# Nanobody design against a DUF7344 protein

The target is a DUF7344 domain-containing protein from Haladaptatus sp. W1, and the sequence used may be a single domain of it. The site takes in its helical N-terminal region and the strand and loop at its C-terminal end.

Target sequence: MVHLLQHEHHRAIISYFDQKTTDSAVFDDLVEYIVSSDLKRGAKSAERREQVTIELLHSHLPRLADADVLEYDPRSETVRYWGNS

Starting nanobody: QVQLQQSGGGLVQAGGSLRLSCAASGRTFTIILTGWFRQAPGKEREFVGGISSSGGSTTYADSVRGRFTISRDDAKATVYLQMNSLKPEDTAVYYCATLIRDLSGGPPRLQVIWGQGTQVTVSS

The structures here are models, and every effect on binding is computed rather than measured. Numbering is sequential along each chain and follows no antibody scheme. Each round edits the binder, starting from the best design so far.

## Round 1

The first edits are Leu33Phe and Ile51Leu. Leu33, in CDR1, sits against target Met1, Val2, Leu4 and Leu5, while Ile51, in CDR2, only grazes Val2.

Computed against the starting design, the pair is strongly negative for binding. The variant has no reliable pose and is dropped. The phenyl ring may be too bulky for leucine's place, though the two edits cannot be separated.

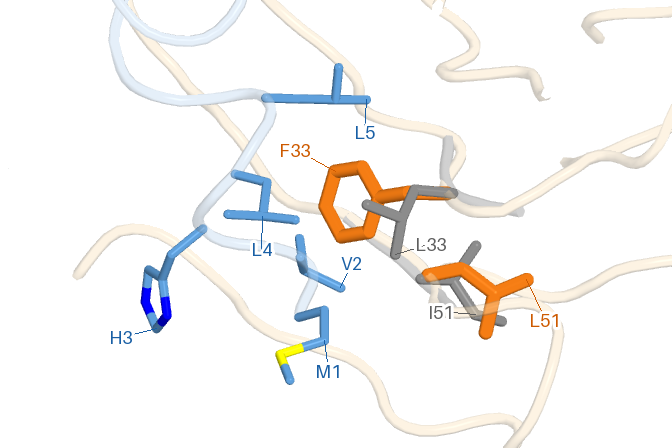
Leu33Phe and Ile51Leu overlaid on the earlier pose near target Met1 to Leu5, with old side chains gray, new ones orange and target residues blue. Here and below, any dashes link polar atoms that lie close in one sampled model; the text follows the consensus of the predictions, so the two can differ.

## Round 2

Ser52Tyr puts an aromatic ring in CDR2, where the serine just brushes target Val2.

The binder with this edit is predicted to fall far short of the starting design, and it cannot be placed with confidence. I suspect a broad, rigid ring is hard to accommodate beside the target's N-terminus.

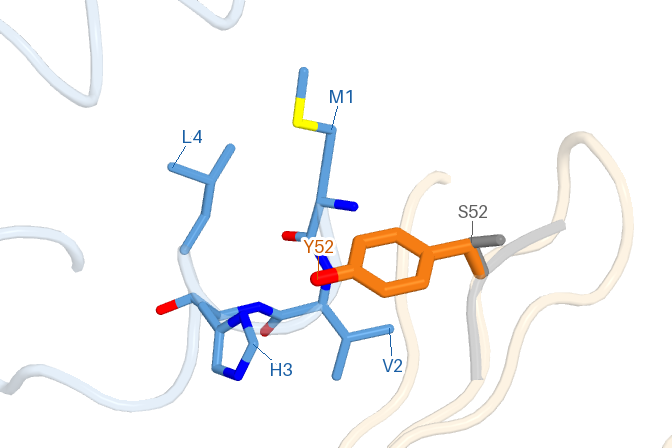
Ser52Tyr overlaid on the earlier pose, beside target Met1 to Leu4.

## Round 3

Gly50Arg comes with Leu99Arg. Gly50, in CDR2, scarcely reaches target Val2, whereas Leu99, in CDR3, rests on target Leu5 and Ile14.

In this variant, modelled recognition of the target is far poorer than in the starting design. No convincing complex emerges. Burying a charge against aliphatic side chains is probably costly, but a long side chain in place of glycine could also be responsible.

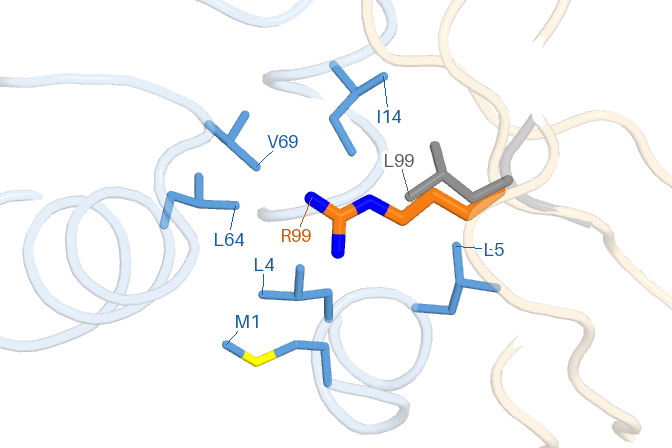
Leu99Arg on the earlier pose, with target residues including Leu4, Leu5 and Ile14.

## Round 4

Leu99Tyr changes only the CDR3 leucine that lies against target Leu5 and Ile14.

The prediction amounts to a large setback from the starting design, with no dependable pose. Tyrosine is uncharged, so I infer that this greasy patch is also sensitive to bulk, shape or a polar hydroxyl.

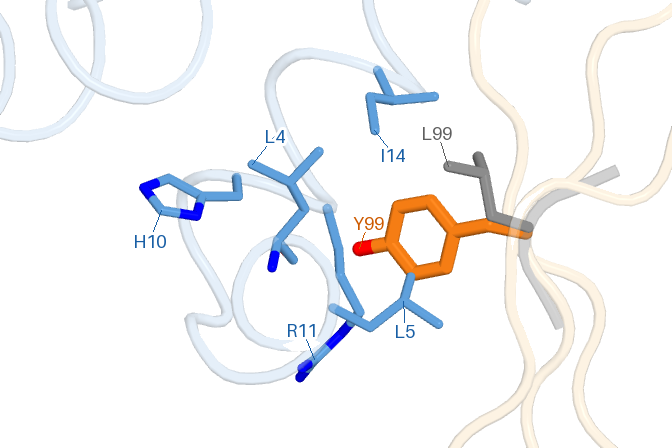
Leu99Tyr on the earlier pose, near target Leu4, Leu5, His10, Arg11 and Ile14.

## Round 5

Next are Thr59Asn and Arg109Val. Thr59, in CDR2, skims target Val2 and His3, and Arg109, in CDR3, forms a salt bridge with target Asp18.

Relative to the starting design, the computed effect on binding is heavily negative, and the binder's position is uncertain. Valine cannot pair with a carboxylate, which makes the salt bridge the obvious suspect without clearing Asn59.

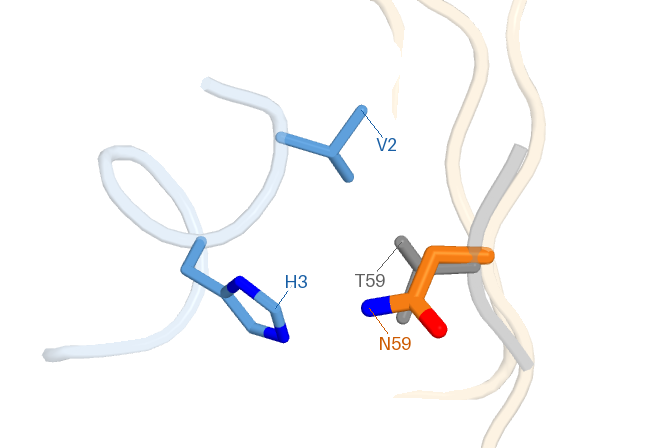
Thr59Asn overlaid on the earlier pose, next to target Val2 and His3.

## Round 6

Ser57Arg is paired with Arg109Tyr. Ser57, in CDR2, has marginal contact with target Val2, and Arg109 is the charge partner of target Asp18.

This binder is expected to underperform the starting design by a wide margin. There is no trustworthy pose to inspect. Net charge is preserved, but an arginine in CDR2 is presumably in no position to replace the one facing Asp18.

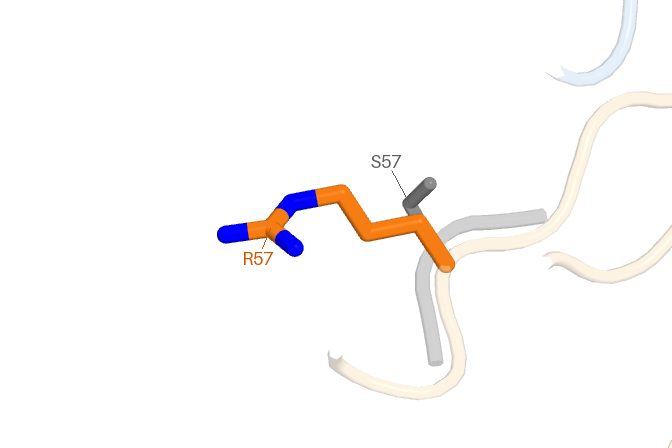
Ser57Arg on the earlier pose, with no target residue near enough to draw.

## Round 7

Arg109His alters the binder's side of the salt bridge to target Asp18, and nothing else.

Predicted recognition is poorer than in the starting design, though the drop is smaller than in the earlier rounds. The pose is again unresolved. Histidine is shorter than arginine and mostly neutral, suggesting that Asp18 calls for reach, positive charge or both.

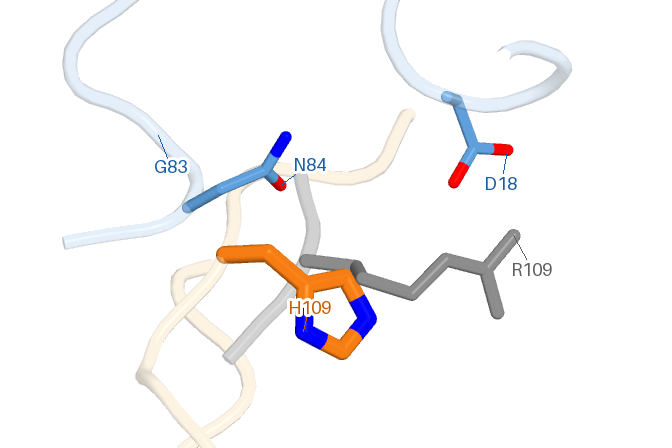
Arg109His with target Asp18, Gly83 and Asn84.

## Round 8

Thr59Ile and Arg101Asp both change light contacts: Thr59 with target Val2 and His3, and Arg101, in CDR3, with target Gly83 and Ser85.

In sum, the pair is a major predicted setback against the starting design. No clear binding mode appears. Aspartate cannot donate hydrogen bonds to backbone carbonyls as arginine can, but such faint original contacts do not explain a loss this large.

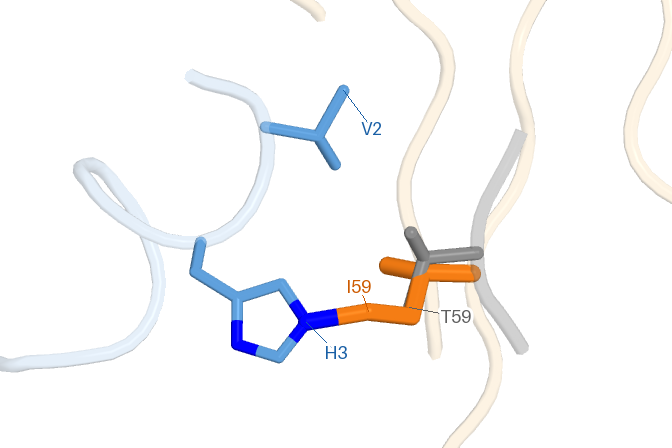
Thr59Ile beside target Val2 and His3.

## Round 9

Leu33Ile is combined with Gln111Thr. Leu33 nestles among target Met1, Val2, Leu4 and Leu5, and Gln111, in CDR3, hardly meets target Asp18.

Computed against the starting design, the outcome is positive for binding, and both edits are carried forward. Ile33 keeps the same neighbours, while Thr111 now hydrogen-bonds to Asp18. Elsewhere, binder Leu99 loses its packing with target Leu5, as does binder Val112 with target Ile14. A short side chain presenting a hydroxyl to the carboxylate is a plausible source of the gain, although isoleucine's shape may contribute too.

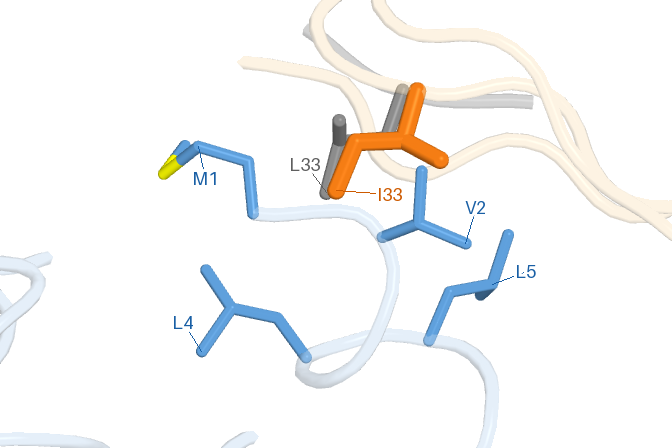
Leu33Ile among target Met1, Val2, Leu4 and Leu5.

## Round 10

The edits are Ile33Trp and Pro108Gly. Ile33 contacts the target's N-terminal hydrophobic cluster, and Pro108, in CDR3, leans on target Ser85.

The binder with both is predicted to do much worse than the best design so far, and it finds no settled pose. The indole may crowd the cluster, and trading proline for glycine may loosen CDR3.

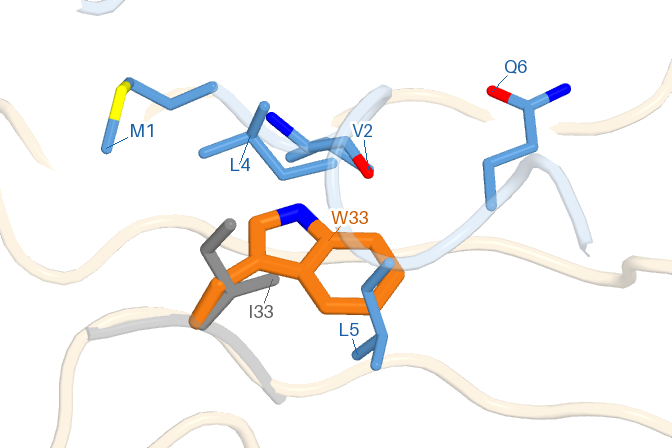
Ile33Trp on the earlier pose, with target Met1, Val2, Leu4, Leu5 and Gln6.

## Round 11

Leu110His changes a CDR3 residue that lies against target Val69 and Gly83 and shares a main-chain hydrogen bond with Gly83.

In this variant, modelled recognition is far weaker than in the best design so far. Its placement is too uncertain to assign contacts. Histidine could in principle make the same backbone bond, so the likelier problem is a polar ring where leucine supplies nonpolar packing.

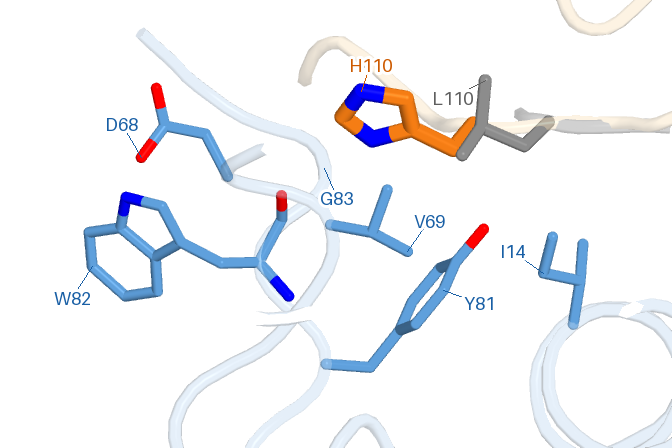
Leu110His with target residues including Val69, Tyr81 and Gly83.

## Round 12

Ser52Glu introduces an acid at the CDR2 position where serine lightly touches target Val2.

The result is a predicted improvement on the best design so far, and Glu52 is kept alongside Ile33 and Thr111. It packs against target Met1 and hydrogen-bonds to its backbone. Further off, binder Arg109 gains a bond to the backbone of target Phe17, while Pro108 loses its packing with target Ser85 and Leu110 its main-chain bond to target Gly83.

The start of a helix tends to offer free backbone NH groups and a partial positive charge. That may be why a flexible carboxylate suits this spot where tyrosine does not.

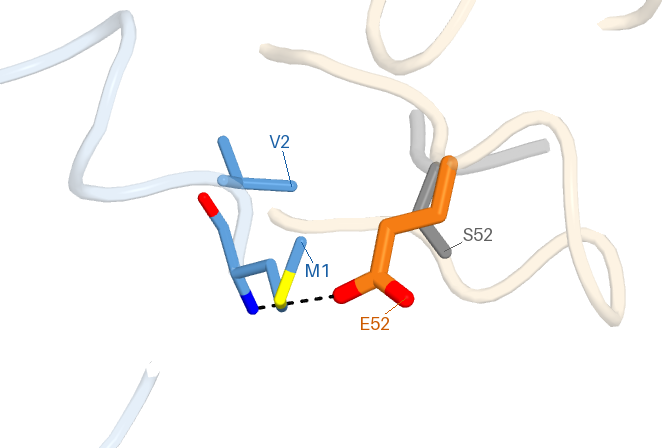
Ser52Glu beside target Met1 and Val2.

## Round 13

Glu52Arg and Thr111Pro replace two hydrogen-bonding residues, the first engaging the backbone of target Met1 and the second target Asp18.

Set against the best design so far, the computed outcome is sharply negative, without a credible pose. Arginine reverses the charge at position 52, and proline removes a hydroxyl while constraining the backbone. Either could account for the loss.

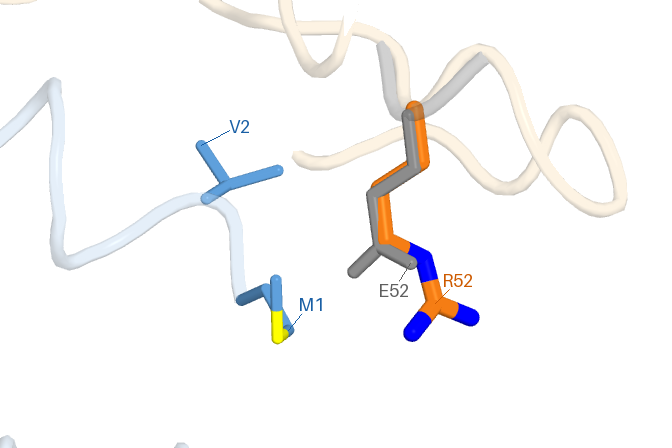
Glu52Arg overlaid on the earlier pose, near target Met1 and Val2.

## Round 14

Gly50Asp comes with Leu110Asp. Gly50 is at the fringe of target Val2, while Leu110 now rests on target Gly83 and makes a hydrogen bond through its backbone to Asn84.

This binder is expected to trail far behind the best design so far. Its docking is undetermined. Both carboxylates would probably have to shed water near nonpolar surface, with little in return.

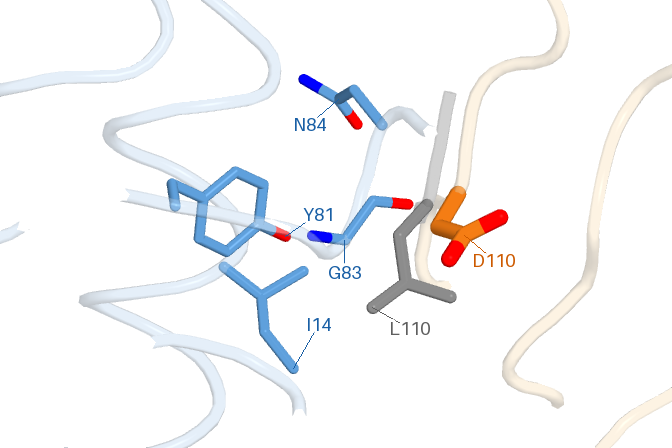
Leu110Asp on the earlier pose, with target Ile14, Tyr81, Gly83 and Asn84.

## Round 15

Ile33Leu restores the original CDR1 residue, and Glu52Tyr accompanies it. Ile33 contacts target Met1, Val2, Leu4 and Leu5, and Glu52 bonds to the Met1 backbone.

Predicted recognition is much poorer than in the best design so far, and no pose is secure. I lean toward Tyr52 as the cause, since it is damaging alone in round 2 and Leu33 is accommodated in the starting complex, but this pair does not isolate it.

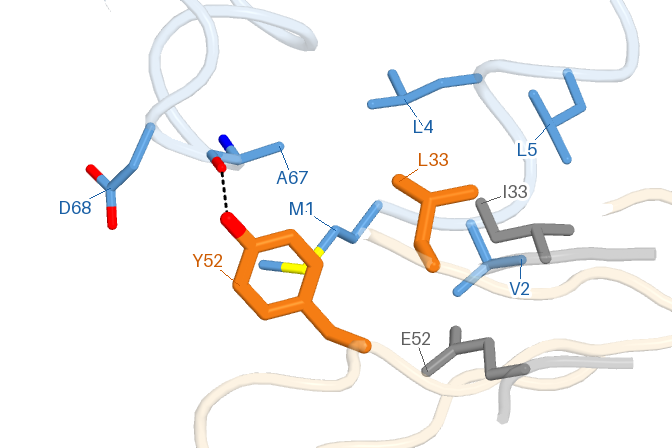
Ile33Leu and Glu52Tyr with target residues including Met1, Val2, Leu4 and Leu5.

## Round 16

Thr98Val swaps a hydroxyl for a methyl group at a CDR3 position in glancing contact with target Leu5.

Overall, the predicted change is about neutral, and the best design so far keeps Thr98. Val98 touches Leu5 just as lightly, and binder Arg101 loses a hydrogen bond to the backbone of target Ser85. A residue of similar shape at so slight a contact seems to matter little.

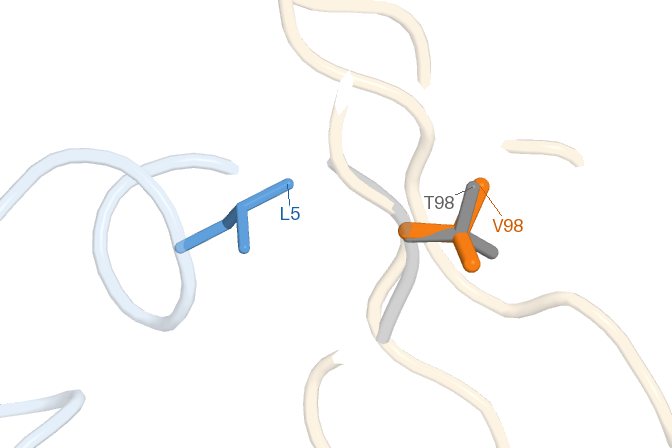
Thr98Val next to target Leu5.

## Round 17

Gly50Val is paired with Arg109Leu. Gly50 only skirts target Val2. Arg109 by now packs against target Asp18, forms the salt bridge with it, and hydrogen-bonds to the backbones of Phe17, Asp18 and Lys20.

Compared with the best design so far, the computed effect is very unfavorable, leaving no well-defined complex. Leucine can supply neither the charge nor the hydrogen bonds, which fits the other losses at position 109. Added bulk at position 50 may also hurt.

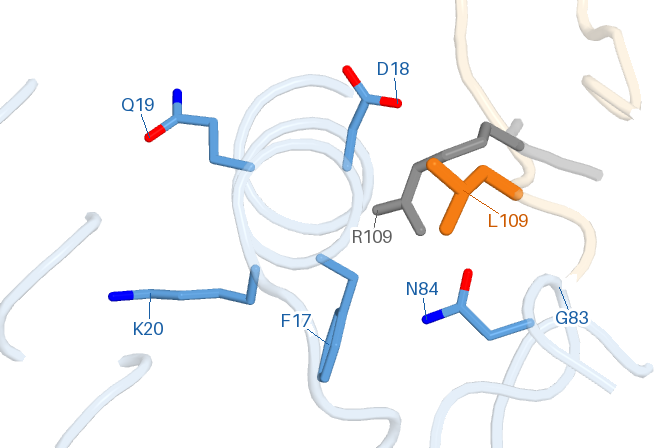
Arg109Leu with target Phe17 to Lys20, Gly83 and Asn84.

## Round 18

Ile33Trp and Leu110His are tried together. Ile33 sits in the cluster around target Met1 and Leu5, and Leu110 contacts target Gly83 and Asn84.

The binder with this pair is predicted to underperform the best design so far severely, and it cannot be positioned reliably. Each edit has already appeared in a large loss, and crowding at position 33 and polarity at position 110 remain the likely reasons.

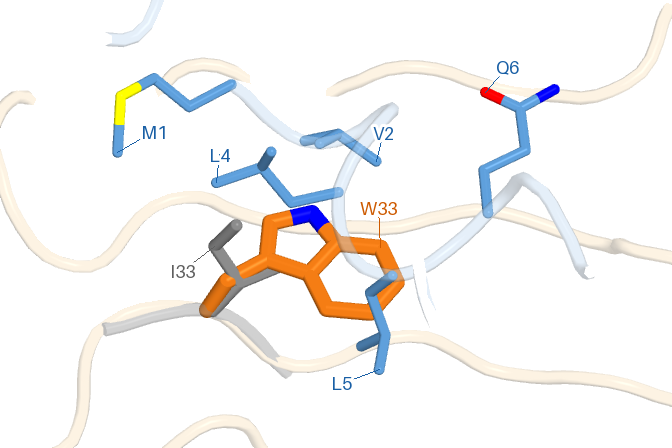
Ile33Trp overlaid on the earlier pose, among target Met1, Val2, Leu4, Leu5 and Gln6.

## What the target wants from a binder

The best design overall comes from round 12 and carries Leu33Ile, Ser52Glu and Gln111Thr. It is predicted to bind far better than the starting design, although confidence in its modelled interface is only moderate.

Final sequence: QVQLQQSGGGLVQAGGSLRLSCAASGRTFTIIITGWFRQAPGKEREFVGGIESSGGSTTYADSVRGRFTISRDDAKATVYLQMNSLKPEDTAVYYCATLIRDLSGGPPRLTVIWGQGTQVTVSS

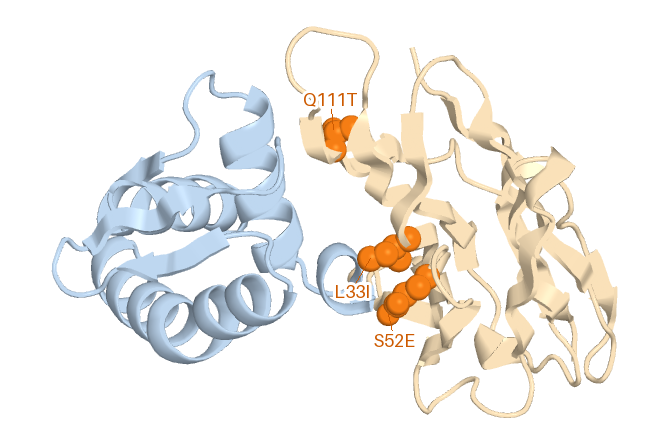
The whole final complex, with the target pale blue, the binder pale orange and side chains that differ from the start as orange spheres.

The predictions favor a hydrophobic center with medium-sized aliphatic side chains at binder positions 33 and 99. Ile33 meets target Met1, Val2, Leu4 and Leu5, and Leu99 meets target Leu4 and Ile14. Around them, Ala97 and Val112 cover target Leu5, and Thr59 lies against target Val2. The framework residues Phe37, Phe47 and Trp114 extend this surface over target Val2, Leu5, Gln6 and Arg11, though no round tests them. Against target Gly83, nonpolar Leu110 is preferred.

At the rim, the models favor specific polar partners: a flexible acid at position 52 for the backbone of target Met1, and arginine at 109 for target Asp18 and the nearby backbone. Thr111 offers Asp18 a small hydroxyl-bearing side chain, though its benefit cannot be separated from that of Ile33, and Arg101 reaches the backbone of target Gly83 and Ser85.

Single edits argue against tyrosine at binder position 52 or 99 and histidine at 109 or 110. Paired edits suggest, less directly, avoiding aromatics at 33, side chains at 50, positive charge at 52 or 99, acids at 101 or 110, and other replacements for Arg109.